# Mutating a minibinder against a Burkholderiales MliC family protein

Target sequence: MRRPGRAGAAGACAHSGPAATAPERVVRYACDRGETLEVRYRSHPDVAVLSYHGQRFELPIQPSGSGFAYGDGRHNLRGKGDALTLEVGRMVPLQCTAQP

Starting binder: MRAVERFLEELAEELRRRGVEEEERRAELRELREALREEGEEEAEEFVEEIYRELGGEGPEALFYDPRLAFRAIDRAPSERLKEVLWAIFAQ

Here is the predicted structure of the unmutated complex.
Amino acid sequence: MRRPGRAGAAGACAHSGPAATAPERVVRYACDRGETLEVRYRSHPDVAVLSYHGQRFELPIQPSGSGFAYGDGRHNLRGKGDALTLEVGRMVPLQCTAQP
Amino acid sequence: MRAVERFLEELAEELRRRGVEEEERRAELRELREALREEGEEEAEEFVEEIYRELGGEGPEALFYDPRLAFRAIDRAPSERLKEVLWAIFAQ
């Protein structure tokens, strides 16, 4: 009898983004360069979902010592409190602040 | 293919300024050139000329600073291969 060799559950605590109190929490951000974002933070699985100029991103949660992080290294959402940074490949990172 | 060659040259210079190593730059530009060639000369020229028109006198470096322009160029690309190549250059 053979078990799969992949990691099961994350053992370390990963910080979620802004508190998720329903199937998803939606946060709107005002950003530099006149941009805005709407991010949907889901749990179980913990992912951040957003559309950015017609491209949909579904970013899994990542370990973070402070604040929160989602991404895969090329596409990343990182933040703390009301602050959020979006990184998409080689594009200039977008700095954002949560709206009420 | 005057607009296509200009676009390739200007992107090569911008990738160099951004610190992309020569081997990676050459590979990505080769893929872009091939994807454009597959569209046919007239289609490729029209596509690239439309990019320059939307840039309004700025060079292709603006595509890294203005995601509206970059993603519109990707969306308007006439083939899936060209979309994938542009995505790799700007968004990966």

All structures and outcomes here are computed, and no affinity has been measured.

## V to E at position 20, R to H at position 68, A to Y at position 88

Here is the call for this mutant: predicted binding is sharply down, and the starting design remains the incumbent. Binder V20 and A88 originally graze target R90, while binder R68 grazes target H53. The mutant cannot be placed reliably, so there are no new contacts to assign blame from.

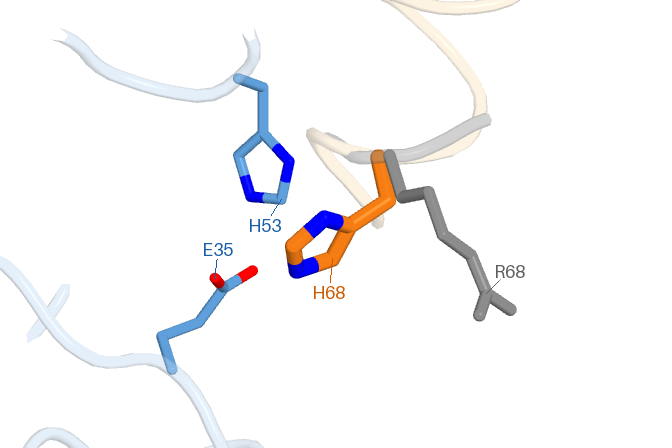
R to H at position 68, overlaid on the earlier pose near target E35 and H53, with the old side chain gray, the new orange and target residues blue. In every panel, a dashed line is a polar contact in that particular model; the text goes by what most predictions agree on, which may be fewer bonds.

## A to I at position 91

One change is made to the binder, and the predicted outcome is an improvement. Alanine, in helix 6, offers only backbone hydrogen bonds to target H75 and G89. Isoleucine keeps these and reaches target F57, V88 and M91, probably filling a hydrophobic patch that a methyl group leaves uncovered. This becomes the incumbent.

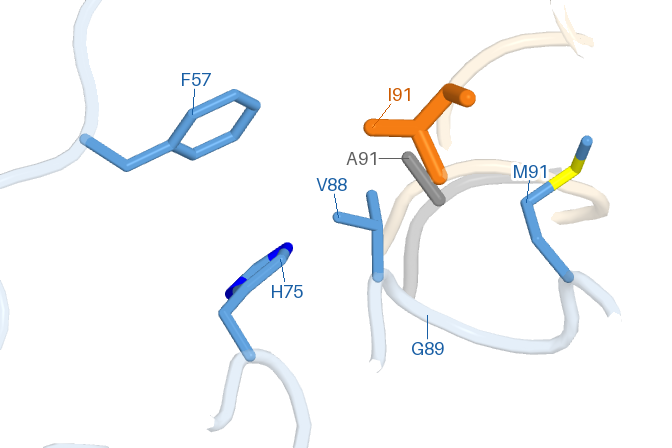
A to I at position 91, with target F57, H75, V88, G89 and M91.

## L to A at position 63, Q to H at position 92

Modelled engagement of the target wanes, and the incumbent stays. Position 63 only brushes target M91 either way. Histidine keeps the terminal backbone bond to target R74 and adds a hydrogen bond to target R90. However, binder L15, P67 and A70 lose contact with target R90, E35 and M91 respectively, which may outweigh the gain.

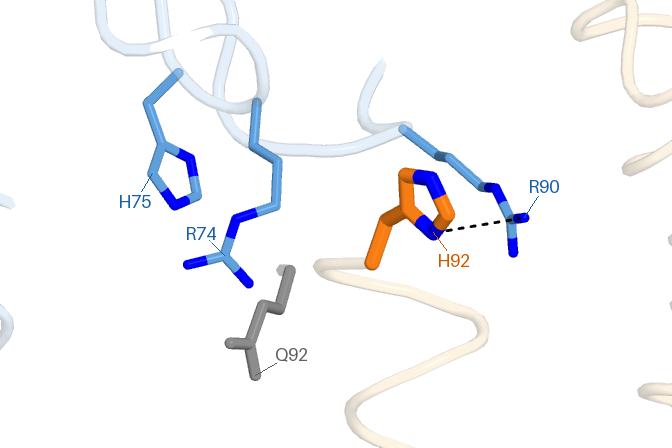
Q to H at position 92, with target R74, H75 and R90.

## E to R at position 58, A to L at position 73

The call here is that predicted binding is up substantially, and both mutations carry forward. Neither position, in a loop and helix 5 respectively, holds a lasting contact before or after. Elsewhere, binder F90 settles against target M91, and binder D66 no longer sits close to the like-charged target E35. The benefit looks indirect and cannot be credited to either mutation alone.

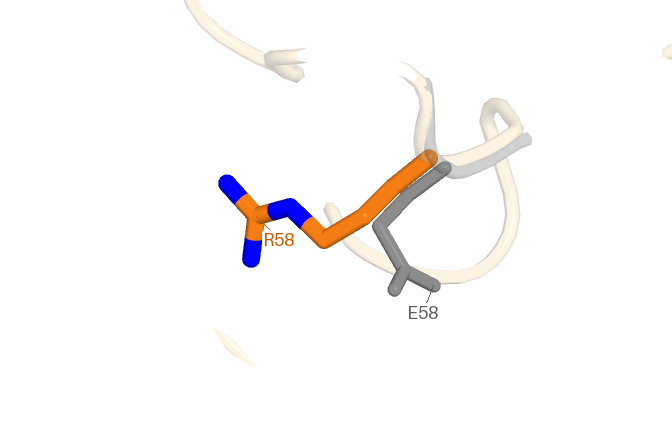
E to R at position 58, with no target residue near enough to draw.

## E to R at position 24, Y to L at position 65, P to A at position 67

With these changes, the computed outcome is a steep decline, leaving the incumbent in place. Binder E24 in helix 2 forms a salt bridge with target R90, and arginine turns that attraction into likely repulsion. Alanine at 67 keeps target Y52 but loses E35 and M91, while leucine preserves the contacts of binder Y65. Both the charge reversal and the lost packing are plausible causes.

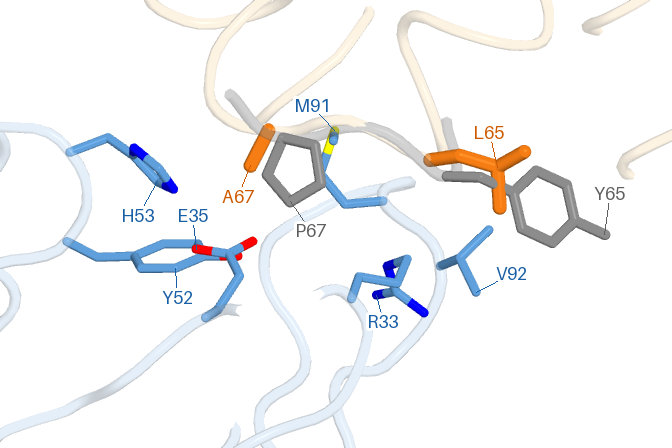
P to A at position 67 and Y to L at position 65, with target R33, E35, Y52, H53, M91 and V92.

## D to L at position 66

Predicted engagement persists essentially unchanged, so the mutation is not adopted. This loop position skims target M91 as aspartate, and both M91 and R33 as leucine. Binder Y65 gains packing against target R33, but the site seems too peripheral for this swap to matter.

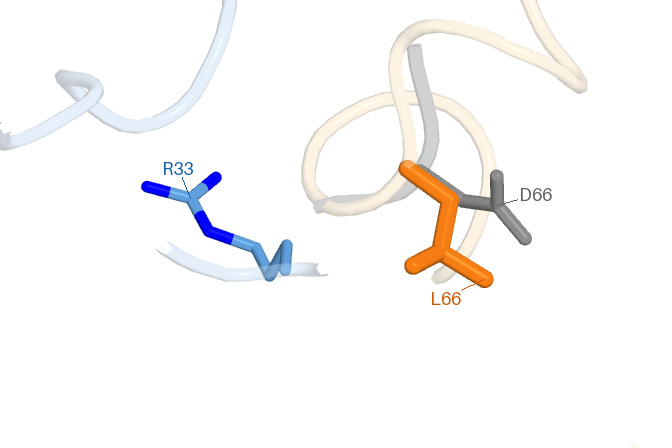
D to L at position 66, with target R33.

## E to A at position 28, R to Q at position 68, F to Y at position 90

For this mutant, the call is that modelled binding is far down, and the incumbent holds. Alanine cannot make the salt bridge from binder E28 to target R90. Binder R68 had been resting against target H53, and binder F90 against target M91, where a hydroxyl may be unwelcome. No dependable complex emerges to test these explanations.

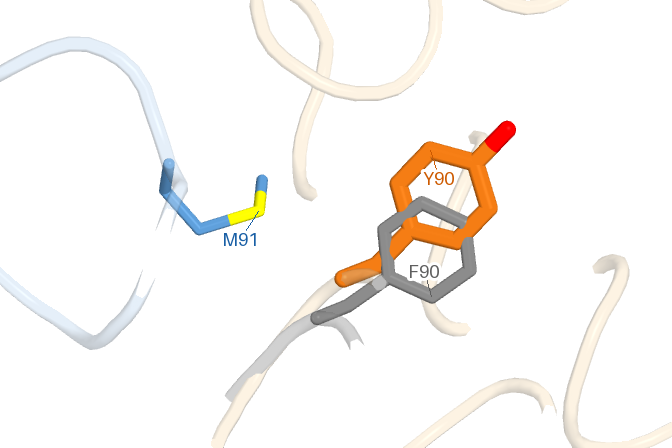
F to Y at position 90, with target M91.

## P to M at position 67, F to L at position 90

Two changes are made, and the predicted outcome is a large decline; neither is kept. Methionine retains target Y52 and M91 while trading E35 for V88. Leucine makes only glancing contacts, losing the packing of binder F90 against target M91 and its backbone bond to target R90. The aromatic ring may help seat that backbone, though the proline substitution confounds the comparison.

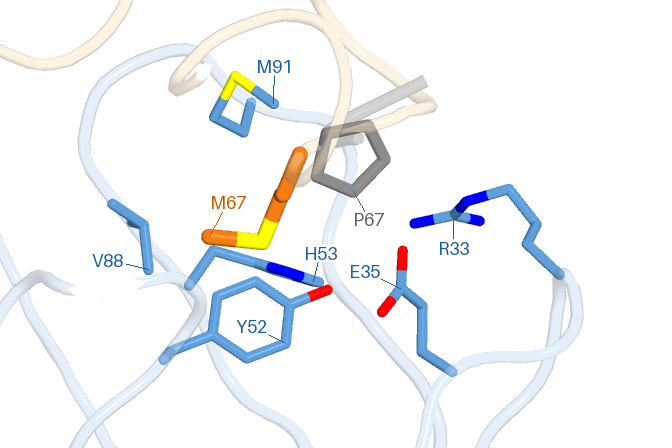
P to M at position 67, with target R33, E35, Y52, H53, V88 and M91.

## P to A at position 60, Y to E at position 65, D to L at position 66

Computed engagement intensifies, and this mutant becomes the incumbent. Position 60 stays off the interface, and position 66 still skims target M91. Glutamate at 65 keeps tyrosine's backbone bond to target R33 and its contact with target V92. An acid might suit the nearby arginine, but no salt bridge appears, and binder I91 loses its backbone bonds to target H75 and G89. The contacts do not explain the gain.

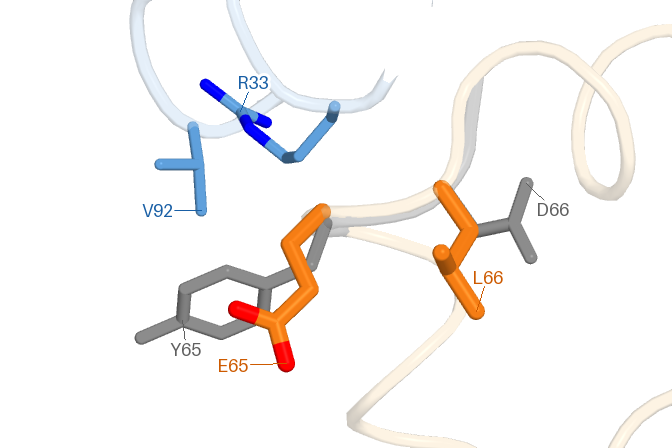
Y to E at position 65 and D to L at position 66, with target R33 and V92.

## L to N at position 63, P to Y at position 67

Here the call is that predicted binding is down heavily, and the incumbent stands. Binder L63 only brushes target M91, but P67 nestles among target E35, Y52 and M91. Tyrosine may be too bulky there, or asparagine may unsettle helix 4. Without a trustworthy docked structure, both remain guesses.

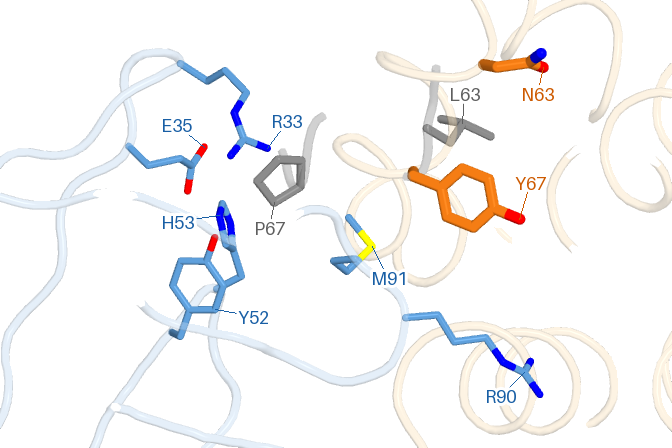
P to Y at position 67 and L to N at position 63, overlaid on the earlier pose with target R33, E35, Y52, H53, R90 and M91.

## F to E at position 47, K to R at position 83, A to H at position 88

The predicted outcome of these changes is an improvement, and all three join the incumbent. Positions 47 and 83, in helices 3 and 6, form no persistent target contacts. Histidine at 88 makes the same backbone bond to target R90 as alanine, so the contacts leave this result unexplained.

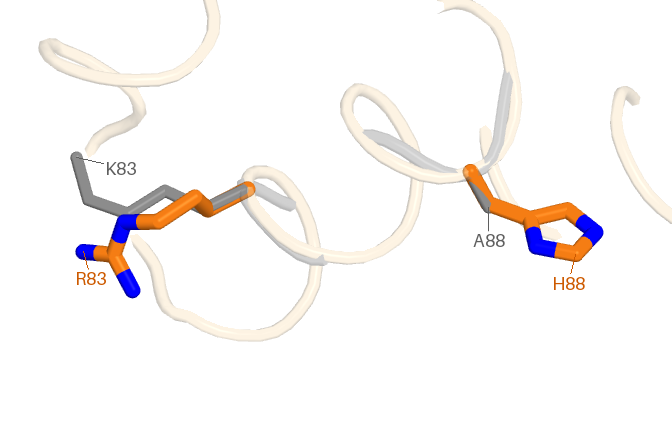
A to H at position 88 and K to R at position 83, with no target residue near enough to draw.

## E to Y at position 65, I to A at position 91

Modelled engagement wanes greatly, and both reversions are dropped. The restored tyrosine loses hold of target R33 and V92. Alanine gives up the packing against target F57, V88 and M91, merely grazing V88 and G89. This fits the earlier gain from isoleucine, although either reversion could contribute.

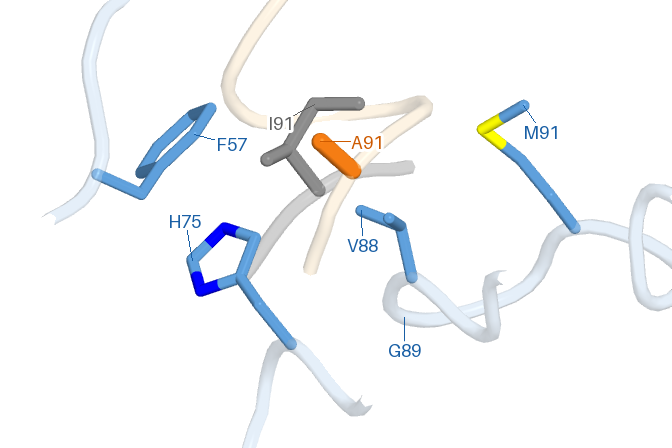
I to A at position 91, with target F57, H75, V88, G89 and M91.

## R to N at position 68, A to G at position 70

The call for this helix 5 pair is that predicted binding is far down, so the incumbent remains. Asparagine keeps contact with target H53 and adds a hydrogen bond. Glycine removes the methyl group touching target M91, and binder P67 also loses that methionine. Lost packing and a more flexible helix may cost more than the new bond supplies.

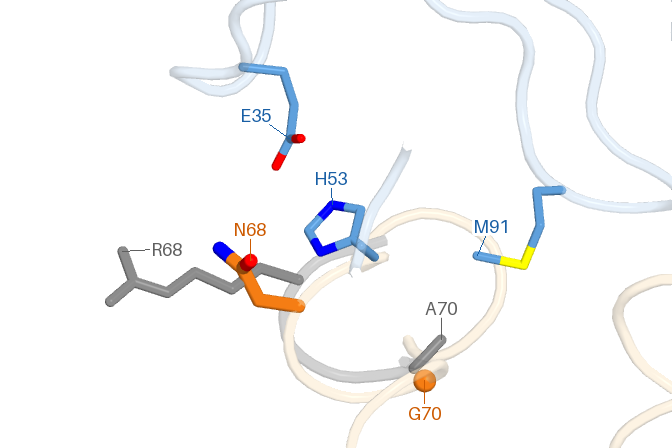
R to N at position 68 and A to G at position 70, with target E35, H53 and M91.

## F to E at position 64, P to F at position 67, I to F at position 91

These changes bring a large computed decline and are discarded. Binder F64 lies against target R90 and pairs its backbone with target V92; glutamate does neither. The binder shifts, with F67 taking over those contacts and F91 meeting target Y52 in place of F57. The new rings apparently cannot make up for the original arrangement.

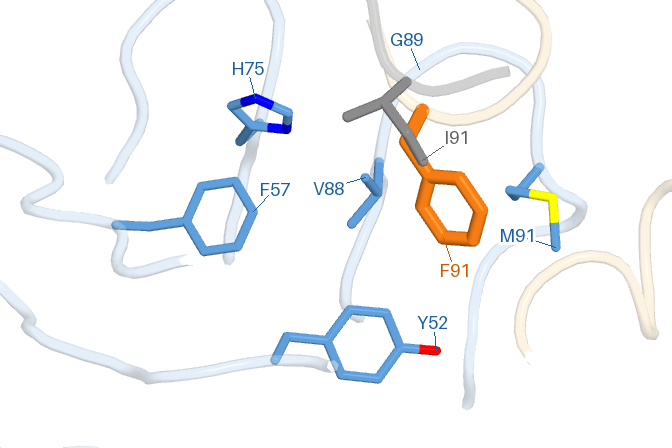
I to F at position 91, with target Y52, F57, H75, V88, G89 and M91.

## L to F at position 66, A to F at position 70, F to Y at position 71

Predicted engagement wanes markedly, and the incumbent is retained. Binder F66 now reaches target R33 and E35, F70 keeps target M91, and Y71 trades target H53 for F57 while hydrogen bonding to H75. Meanwhile, binder W87, H88 and I91 lose their links to target Q55, R90 and F57 respectively. The added bulk may displace helix 6.

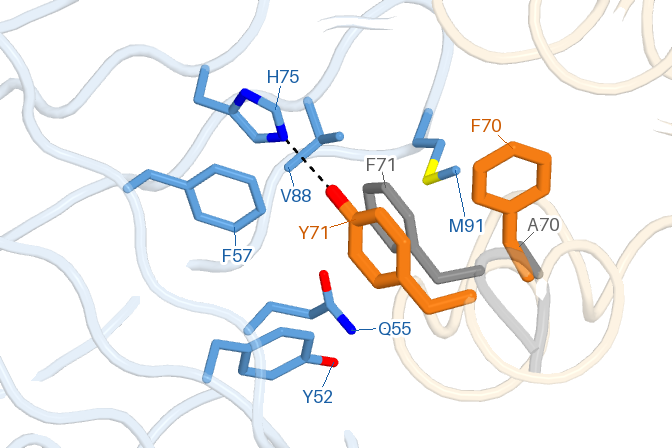
F to Y at position 71 and A to F at position 70, with the old binder overlaid on the new pose near target Y52, Q55, F57, H75, V88 and M91.

## R to V at position 18

Here is the call for this mutation: predicted binding is sharply down, and arginine stays. From helix 1, binder R18 hydrogen bonds to the backbone of target R90. Valine is short, has no side-chain donor and only grazes that residue. Binder F71 and I91 also lose target H53 and F57, suggesting that the bond helps position the wider interface.

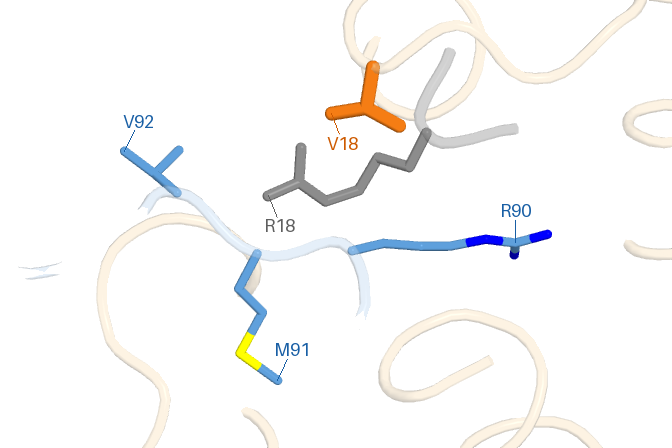
R to V at position 18, with target R90, M91 and V92.

## L to Y at position 15, L to W at position 63, I to V at position 91

The modelled outcome is a steep decline, and the incumbent is unchanged. Tyrosine loosens the contact binder L15 makes with target R90, and tryptophan still only brushes target M91. Valine keeps target F57 but loses V88 and M91, probably for want of isoleucine's extra carbon. The damage cannot be divided among the mutations.

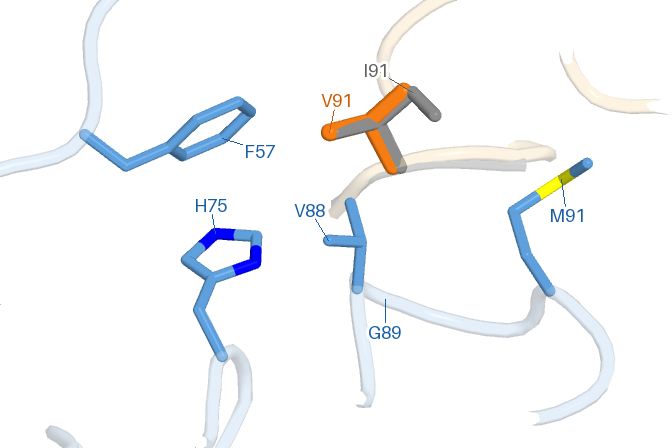
I to V at position 91, with target F57, H75, V88, G89 and M91.

## The resulting design and what the target wants

The best design is the incumbent established by the mutations at positions 47, 83 and 88. Its interface is confidently modelled, and its predicted binding is far better than the starting design's.

Final binder: MRAVERFLEELAEELRRRGVEEEERRAELRELREALREEGEEEAEEEVEEIYRELGGRGAEALFELPRLAFRLIDRAPSERLREVLWHIFIQ

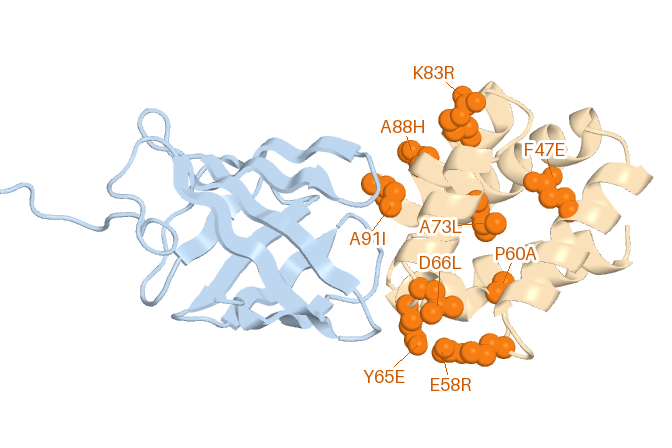
The whole final complex, with the target pale blue, the binder pale orange and side chains that differ from the start as orange spheres.

The predictions favor surrounding target R90 with acids at binder positions 24 and 28, nonpolar packing from L15, V20 and F64, and a long hydrogen-bond donor at 18. Binder residues 88 to 90 also hold that arginine through their backbones, while F64 and E65 secure target V92.

They also favor closely fitted hydrophobic side chains: binder I91 against target F57, V88 and M91, compact P67 and A70 with aromatic F90 around target M91, and F71 and W87 across the strand bearing target Q55.

Single mutations support I91 and R18 directly; the other preferences rest on contacts and combined mutations. The predictions argue against removing the acids near target R90, shrinking position 91, replacing P67 or crowding helix 5 with larger rings. An extra hydrogen bond does not appear to compensate for disturbed packing.